Designing a minibinder against TsaE

Our target is TsaE, a tRNA threonylcarbamoyladenosine biosynthesis protein from Enterococcaceae.

The target sequence, possibly a single domain, is: MIQINGLQEMEQLGMLLGQTAQGGNVLILSGDLGAGKTTLSKSIAKGLGIQQMIKSPTYTLIREYDEGRLPFYHMDVYRIDGDVEGMGLEEYFEGDGLCVVEWGELLTELPEDYLHLTIHKVADEEDKREMAFKAHGKLATDWLAKVKAVGKFHE

We start from this 92-residue minibinder: SLLEELYRFLKRYEDEYGFSVTRRGDRLNIFSMRDFADYVRSVLRSFSGSGPLREISSPLPYVVIEVRRRPDGGLVFELFRTGEVLYELAPR

Backbone model:
Amino acid sequence: MIQINGLQEMEQLGMLLGQTAQGGNVLILSGDLGAGKTTLSKSIAKGLGIQQMIKSPTYTLIREYDEGRLPFYHMDVYRIDGDVEGMGLEEYFEGDGLCVVEWGELLTELPEDYLHLTIHKVADEEDKREMAFKAHGKLATDWLAKVKAVGKFHE
Amino acid sequence: SLLEELYRFLKRYEDEYGFSVTRRGDRLNIFSMRDFADYVRSVLRSFSGSGPLREISSPLPYVVIEVRRRPDGGLVFELFRTGEVLYELAPR
Repeated sequence: MIQINGLQEMEQLGMLLGQTAQGGNVLILSGDLGAGKTTLSKSIAKGLGIQQMIKSPTYTLIREYDEGRLPFYHMDVYRIDGDVEGMGLEEYFEGDGLCVVEWGELLTELPEDYLHLTIHKVADEEDKREMAFKAHGKLATDWLAKVKAVGKFHE
Repeated sequence: SLLEELYRFLKRYEDEYGFSVTRRGDRLNIFSMRDFADYVRSVLRSFSGSGPLREISSPLPYVVIEVRRRPDGGLVFELFRTGEVLYELAPR
């Protein structure tokens, strides 16, 4: 559990996630509306070196950005209730880029290797978040270890 | 290549028409909510300059169109799930 105090620390975490990511990493990003999923996703893109404006993929389902250090696939599966079998997303999860899946806990089948990040709001503290990480598989475990080794966050 | 030209063209119109395009090697995937599929058809018609794409129908709330490069340099547009050919574009 990592504590995030305010927008700047949220952006710092996102930047670090993007800077340490490797091809084949998948981030499953959970949290209620307004928790900061899209804000974090934008900071992850900045950590990859993407300078163009990052837009929410809520109704486009997926957006590809190829400007940065890795191909970046920003996904939102809320509108399709995780019913992604007809989309062929496994090709992207198994590929050479970074996938960030907002509402990814809705997926009917999760990839074998992923990092799960849940953003929890803190009652009566509008700018605070608690970040719960759970790594599944070697790539995700290595990724989380890098984030913790470089980052200076409140645990 | 004609595939690369299509990719760049589609990228310019993603926001205006509510679709997205990804590229993996010699293929593109076009993603759209089903209700916006007619806009995708309009953009593709604008790129090709002629010839109607078949009407796009899906039992799913979304549509995925796979665009593959033919050996002659042309393009084939297929509905991903079914493999139904929607359109073929000749090389220039």

The site on the target spans a strand carrying I62, R63 and E64, the loop before it with Y59, T60 and L61, loop residues between R79 and G88, and a helix bearing E91 and Y92. Every structure and binding outcome here is a computed prediction, not a measurement. Each candidate is made from the best design so far, the incumbent, and compared with it.

1. As a result of changing Y to Q at position 62, in the binder's third strand, predicted affinity decreases. The tyrosine lies against target L61, I80, G86 and M87 and hydrogen-bonds to the backbone of D83 and G86. Glutamine trades all this for a bond to the backbone of target Y59, apparently poor compensation for the ring.

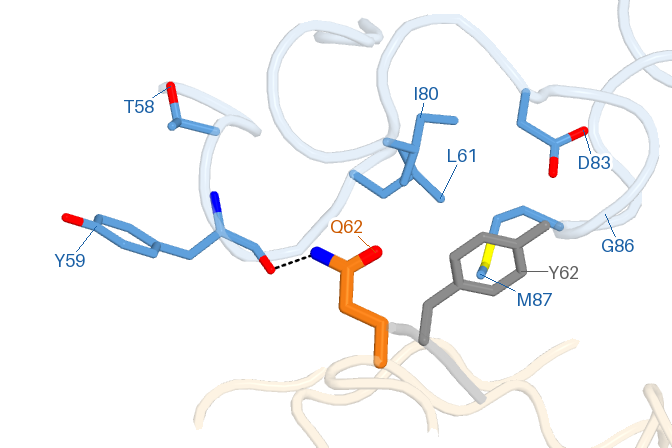
Y to Q at binder position 62, with the old side chain gray, the new one orange, and target residues including Y59, I80 and M87 blue. Throughout, dashed lines are the polar contacts of just the one model drawn; the text goes by what most predictions agree on, which may be fewer bonds.

2. We evaluate S to G at position 20, in the first strand, and the result is predicted to bind more tightly than the incumbent. Serine hydrogen-bonds to the backbone of target T60 and I62, which glycine only grazes, while binder P61 gains contact with target I80. Perhaps removing the side chain lets the backbones settle together. We carry glycine forward.

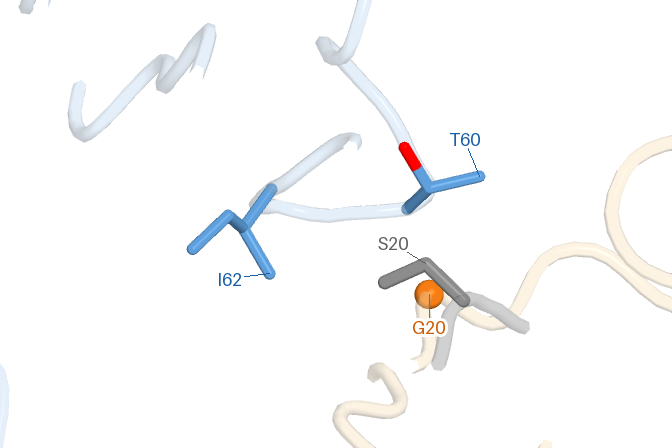
S to G at binder position 20, beside target T60 and I62.

3. In the prediction, G to Q at position 20 leaves the binder holding the target far less tightly. No reliable arrangement of the complex emerges, so we can only infer that glutamine lacks room beside target T60 and I62.

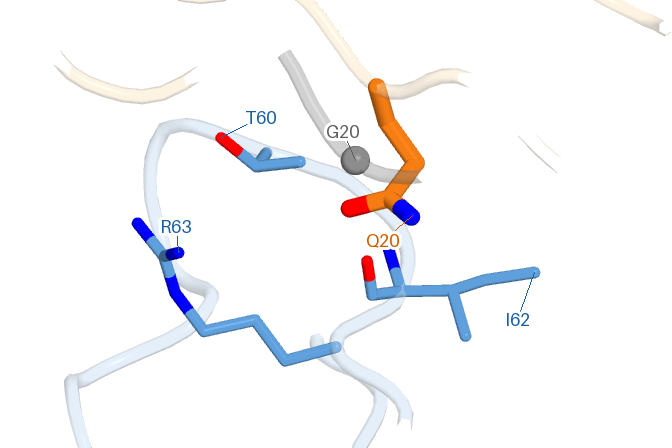
G to Q at binder position 20, with target T60, I62 and R63.

4. Now T to K at position 22, in the first strand: a far poorer binder than the incumbent, as modelled. Threonine nestles among target I62, E64, Y73 and Y92, hydrogen-bonding to Y92. With lysine, the binder cannot be placed with confidence, possibly because this partly hydrophobic niche resists a long, charged side chain.

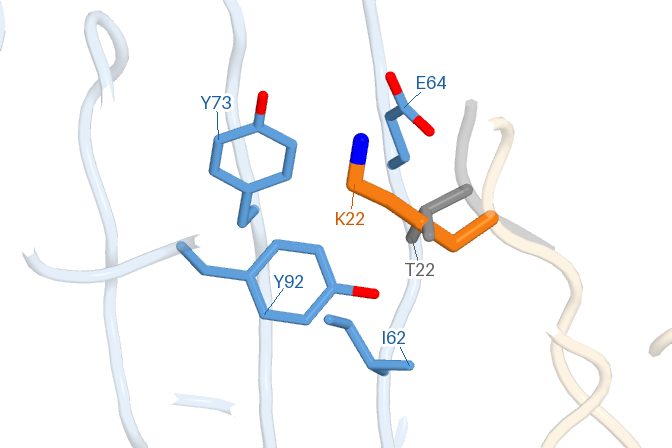
T to K at binder position 22, with target I62, E64, Y73 and Y92.

5. With L to N at position 60, in a binder loop, computed affinity falls. Leucine only brushes target D83, whereas asparagine rests on target M87. However, binder F31, F36 and P61 lose their respective contacts with target M87, Y59 and I80, which may outweigh the gains here and elsewhere.

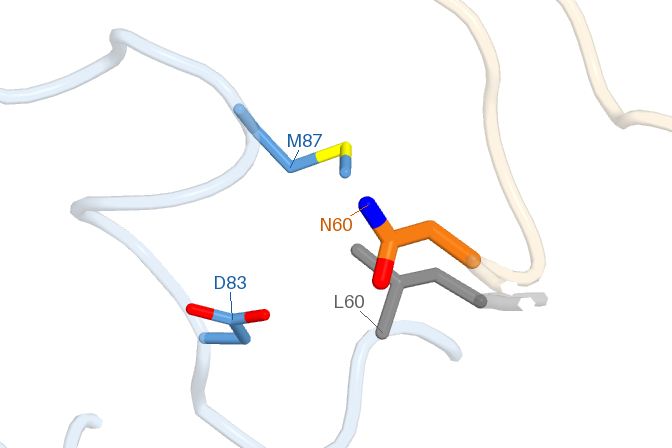
L to N at binder position 60, near target D83 and M87.

6. Next under evaluation is T to W at position 22, and the predicted result is a looser binder. Tryptophan reaches target L61, M87 and L89 but gives up the hydrogen bond to Y92. The binder shifts, and its K11 and R23 lose their bonds to target E64, suggesting that the ring fits only by displacing its neighbours.

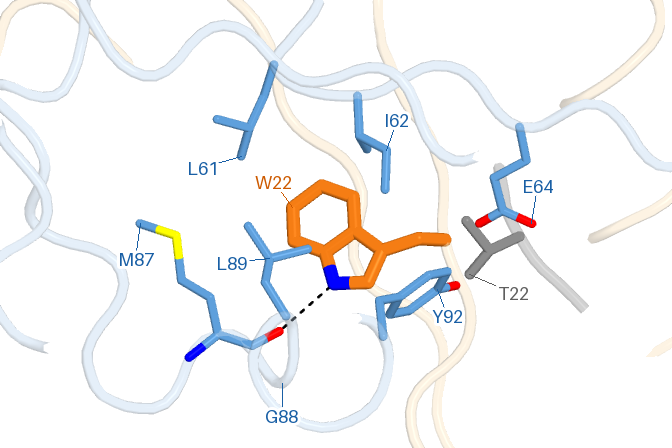
T to W at binder position 22, with target residues including I62, M87 and Y92.

7. Changing G to L at position 20 is expected to leave the binder attached far less tightly. As with glutamine, no trustworthy complex results. When polar and hydrophobic replacements both fare so badly, size is the likely problem.

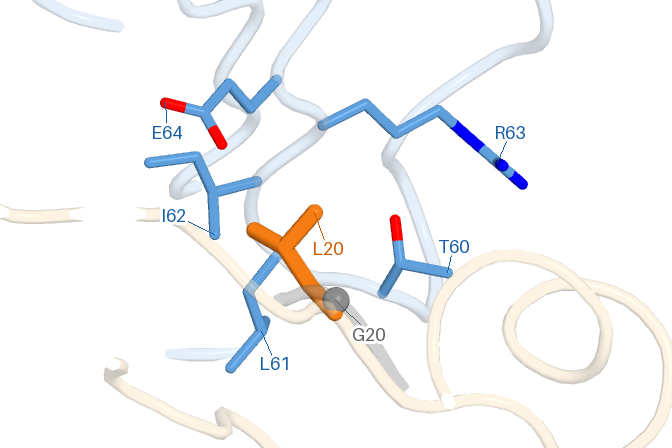
G to L at binder position 20, overlaid on the earlier design's pose beside target T60 through E64.

8. Take M to W at position 33, in the second strand: predicted to be a poorer binder. Methionine touches target L61, and tryptophan adds R79, I80 and a bond to the backbone of Y59. Yet binder F36 loses target Y59 and binder P61 loses target I80, so the bulky ring may crowd out useful contacts.

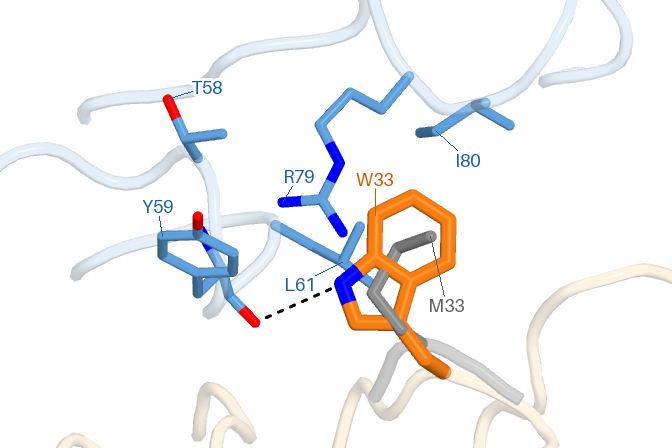
M to W at binder position 33, with target Y59, L61, R79 and I80.

9. As a result of R to N at position 24, in the first strand, modelled affinity drops. Arginine lies along target E91 and Y92 and forms a salt bridge with E91. The shorter asparagine offers only hydrogen bonding to E91, so lost packing, lost charge or both could be responsible.

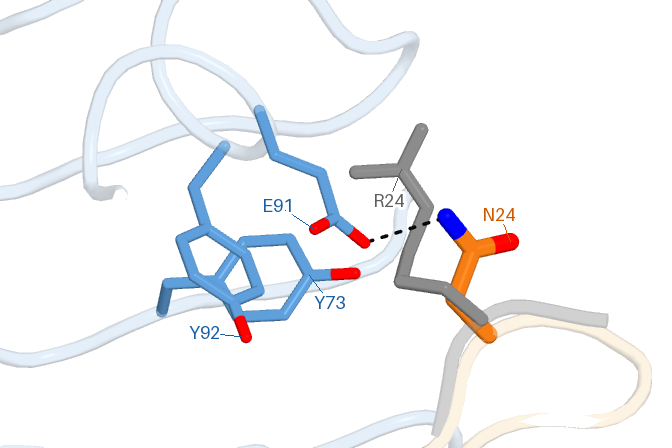
R to N at binder position 24, near target Y73, E91 and Y92.

10. We evaluate G to A at position 18, in a loop, and predicted binding is about as tight as the incumbent's. Either residue merely skims target Y59 and T60, so the added methyl seems to have little to do. We keep glycine.

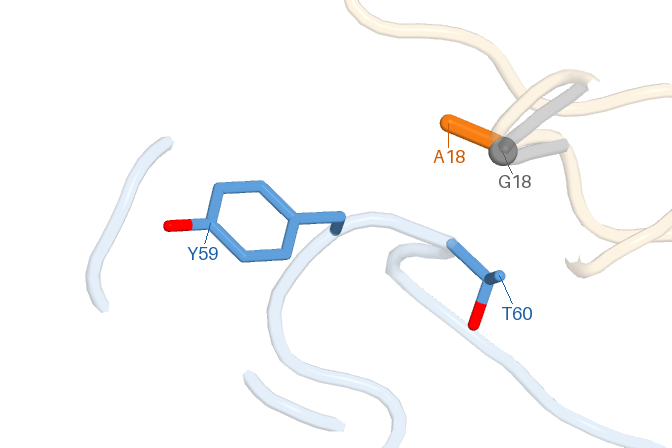
G to A at binder position 18, beside target Y59 and T60.

11. By prediction, M to L at position 33 leaves the binder gripping more tightly. Leucine keeps target L61 and adds Y59 and R79, while binder F31 also gains L61. Unlike tryptophan, this compact hydrophobic side chain appears to fill the space at no cost to its neighbours. This becomes the incumbent.

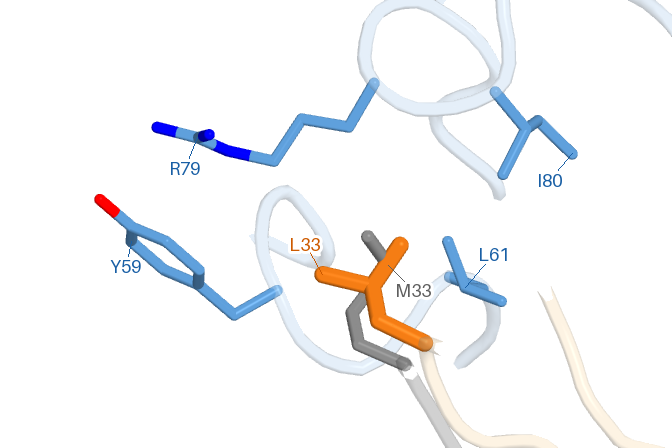
M to L at binder position 33, with target Y59, L61, R79 and I80.

12. Consider F to Y at position 9, in the first helix: expected to be on par with the incumbent. Neither ring makes lasting contact with the target, and although binder F31 loses target L61, little seems to follow. Phenylalanine stays.

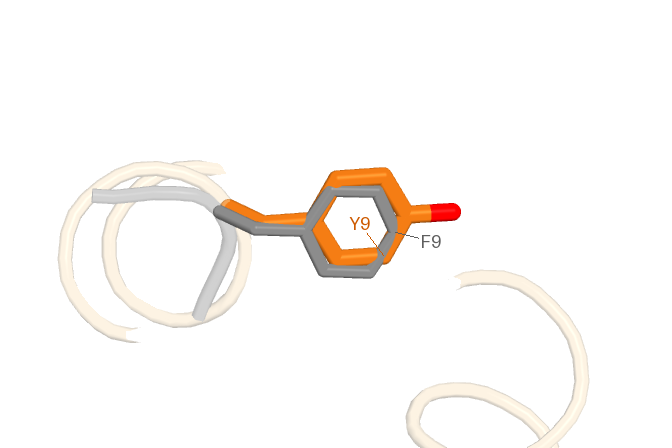
F to Y at binder position 9, with no target residue near enough to draw.

13. With F to Y at position 36, in the second helix, predicted affinity holds roughly steady. Both rings rest against target Y59, and the hydroxyl adds no evident interaction. The incumbent stands.

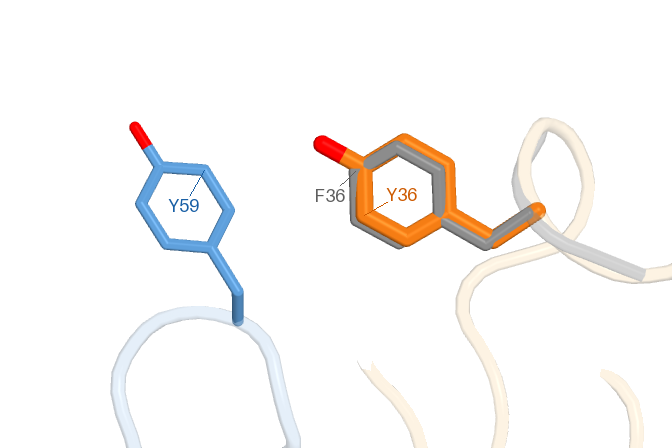
F to Y at binder position 36, beside target Y59.

14. Here we evaluate R to L at position 24, N to H at position 29, Y to N at position 39 and F to L at position 80, and the result is a tighter predicted binder. Leucine 24 gives up the salt bridge but still lies against target E91 and Y92, hinting that packing is what asparagine lacks there. Histidine 29, in the second strand, keeps the hydrogen bond to target Y92 and adds packing against it. Binder position 39 has no stable target contact either way, and loop position 80 largely withdraws from target G86, M87 and G88. We cannot credit any single substitution, and all four go forward.

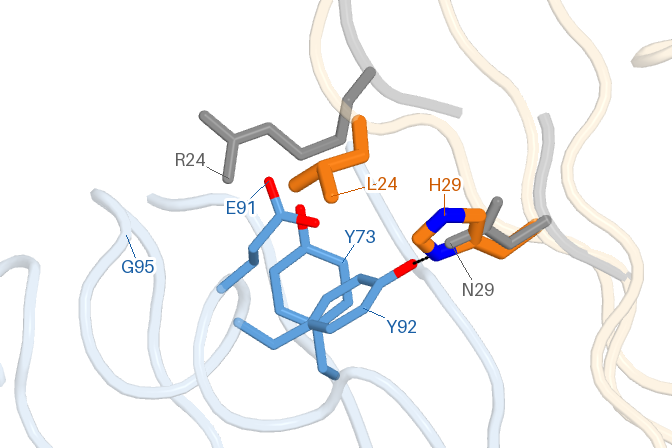
R to L at binder position 24 and N to H at position 29, near target Y73, E91 and Y92.

15. Together, F to Y at position 19, R to E at position 27, F to K at position 36 and P to D at position 61 are predicted to loosen binding. Position 19 stays marginal, but binder position 27 loses its salt bridge to target E91, position 36 leaves target Y59, and position 61 nearly loses target I80. Reversing a charge or putting charges at packing positions could each hurt, and we cannot separate them.

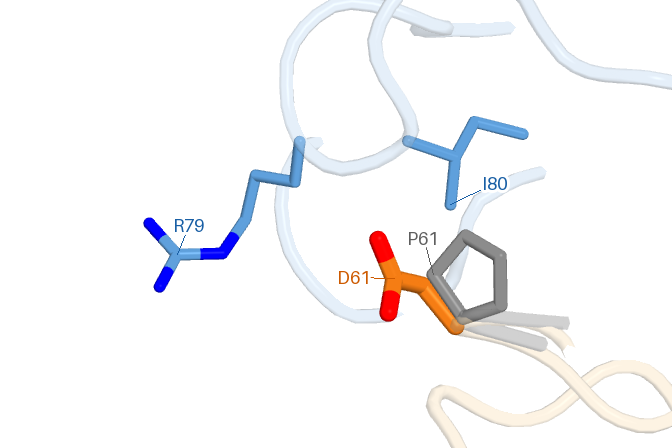
P to D at binder position 61, near target R79 and I80.

16. Now T to K at position 22, L to D at position 33, F to T at position 36 and V to M at position 64: computed to be a far poorer binder. In the incumbent, these positions all pack against the target, including its Y92, L61, Y59 and M87. The candidate yields no dependable complex. Lysine 22 does that alone and may suffice here, leaving the others' effects unknown.

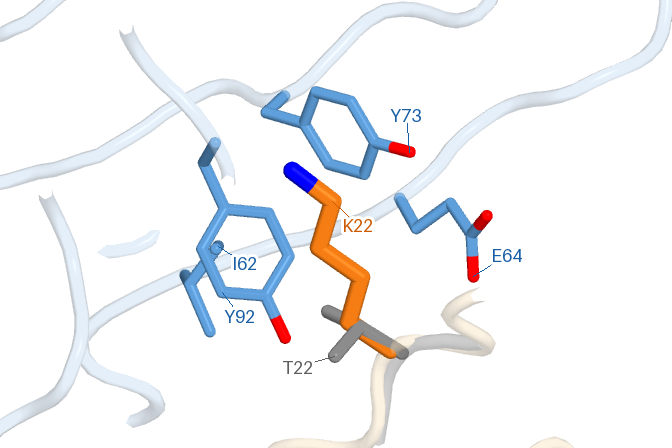
T to K at binder position 22, overlaid on the earlier design's pose with target I62, E64, Y73 and Y92.

17. As a result of G to D at position 18, G to S at position 20, R to P at position 23 and I to V at position 56, predicted affinity falls sharply. The incumbent's G20 makes a backbone-to-backbone hydrogen bond with target T60, which disappears although serine bonds to target I62. Proline, lacking both an amide hydrogen and a charge, loses arginine's backbone bond to target E64 and salt bridge to D66. Binder T22 also loses its bond to target Y92, while positions 18 and 56 remain peripheral. A disturbed first strand is plausible, but no substitution is isolated.

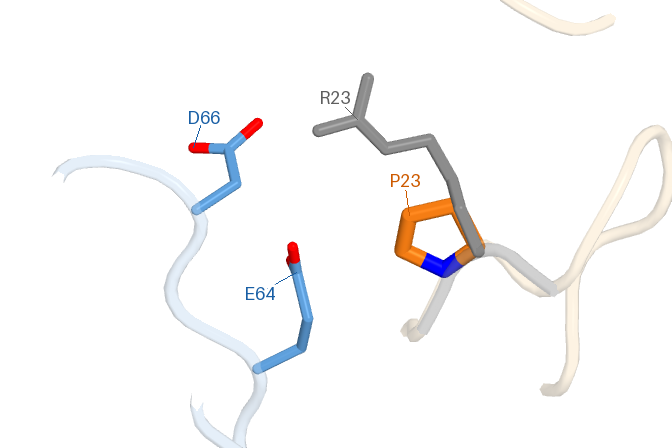
R to P at binder position 23, beside target E64 and D66.

18. We evaluate S to G at position 32, in the second strand, and the modelled binder is looser than the incumbent. Both residues scarcely reach target L61, so the contacts do not explain the result.

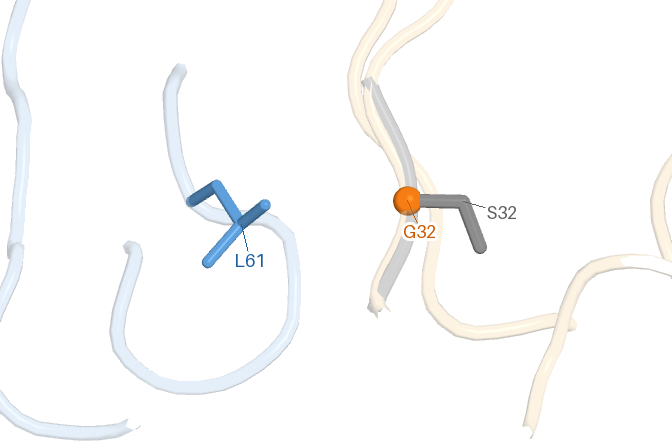
S to G at binder position 32, near target L61.

The best design overall is candidate 14, predicted to bind far better than the start, with a confidently modelled interface. It carries G20, L24, H29, L33, N39 and L80.

Its sequence is: SLLEELYRFLKRYEDEYGFGVTRLGDRLHIFSLRDFADNVRSVLRSFSGSGPLREISSPLPYVVIEVRRRPDGGLVFELLRTGEVLYELAPR

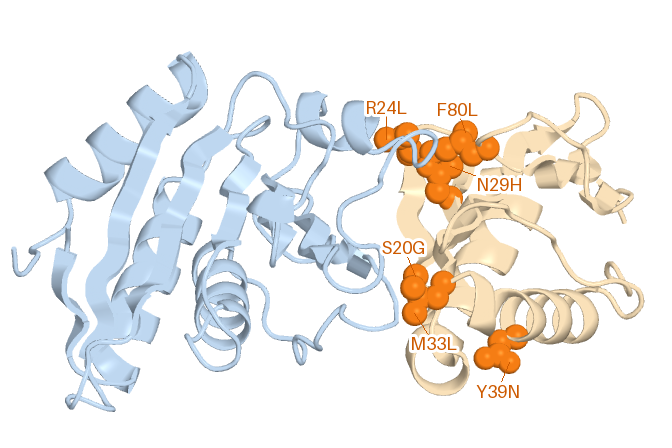
The final complex, with the target pale blue, the binder pale orange, and side chains that differ from the start as orange spheres.

So what does this target want? The predictions favor a binder whose first strand lies close along target T60 through E64, with glycine at 20, a small hydrogen-bonding threonine at 22 and a backbone free to bond at 23. Around target E91 and Y92, they favor a side chain that packs at binder position 24, together with histidine at 29 and a positive charge at 27. Across target Y59, L61, I80 and M87, the favored binder offers leucine at 33 and aromatic rings at 31, 36 and 62, though position 31 is never varied. The same predictions advise against large side chains at 20, lysine or tryptophan at 22, tryptophan at 33, asparagine at 24 or 60, glutamine at 62, glycine at 32 and, less certainly, proline at 23.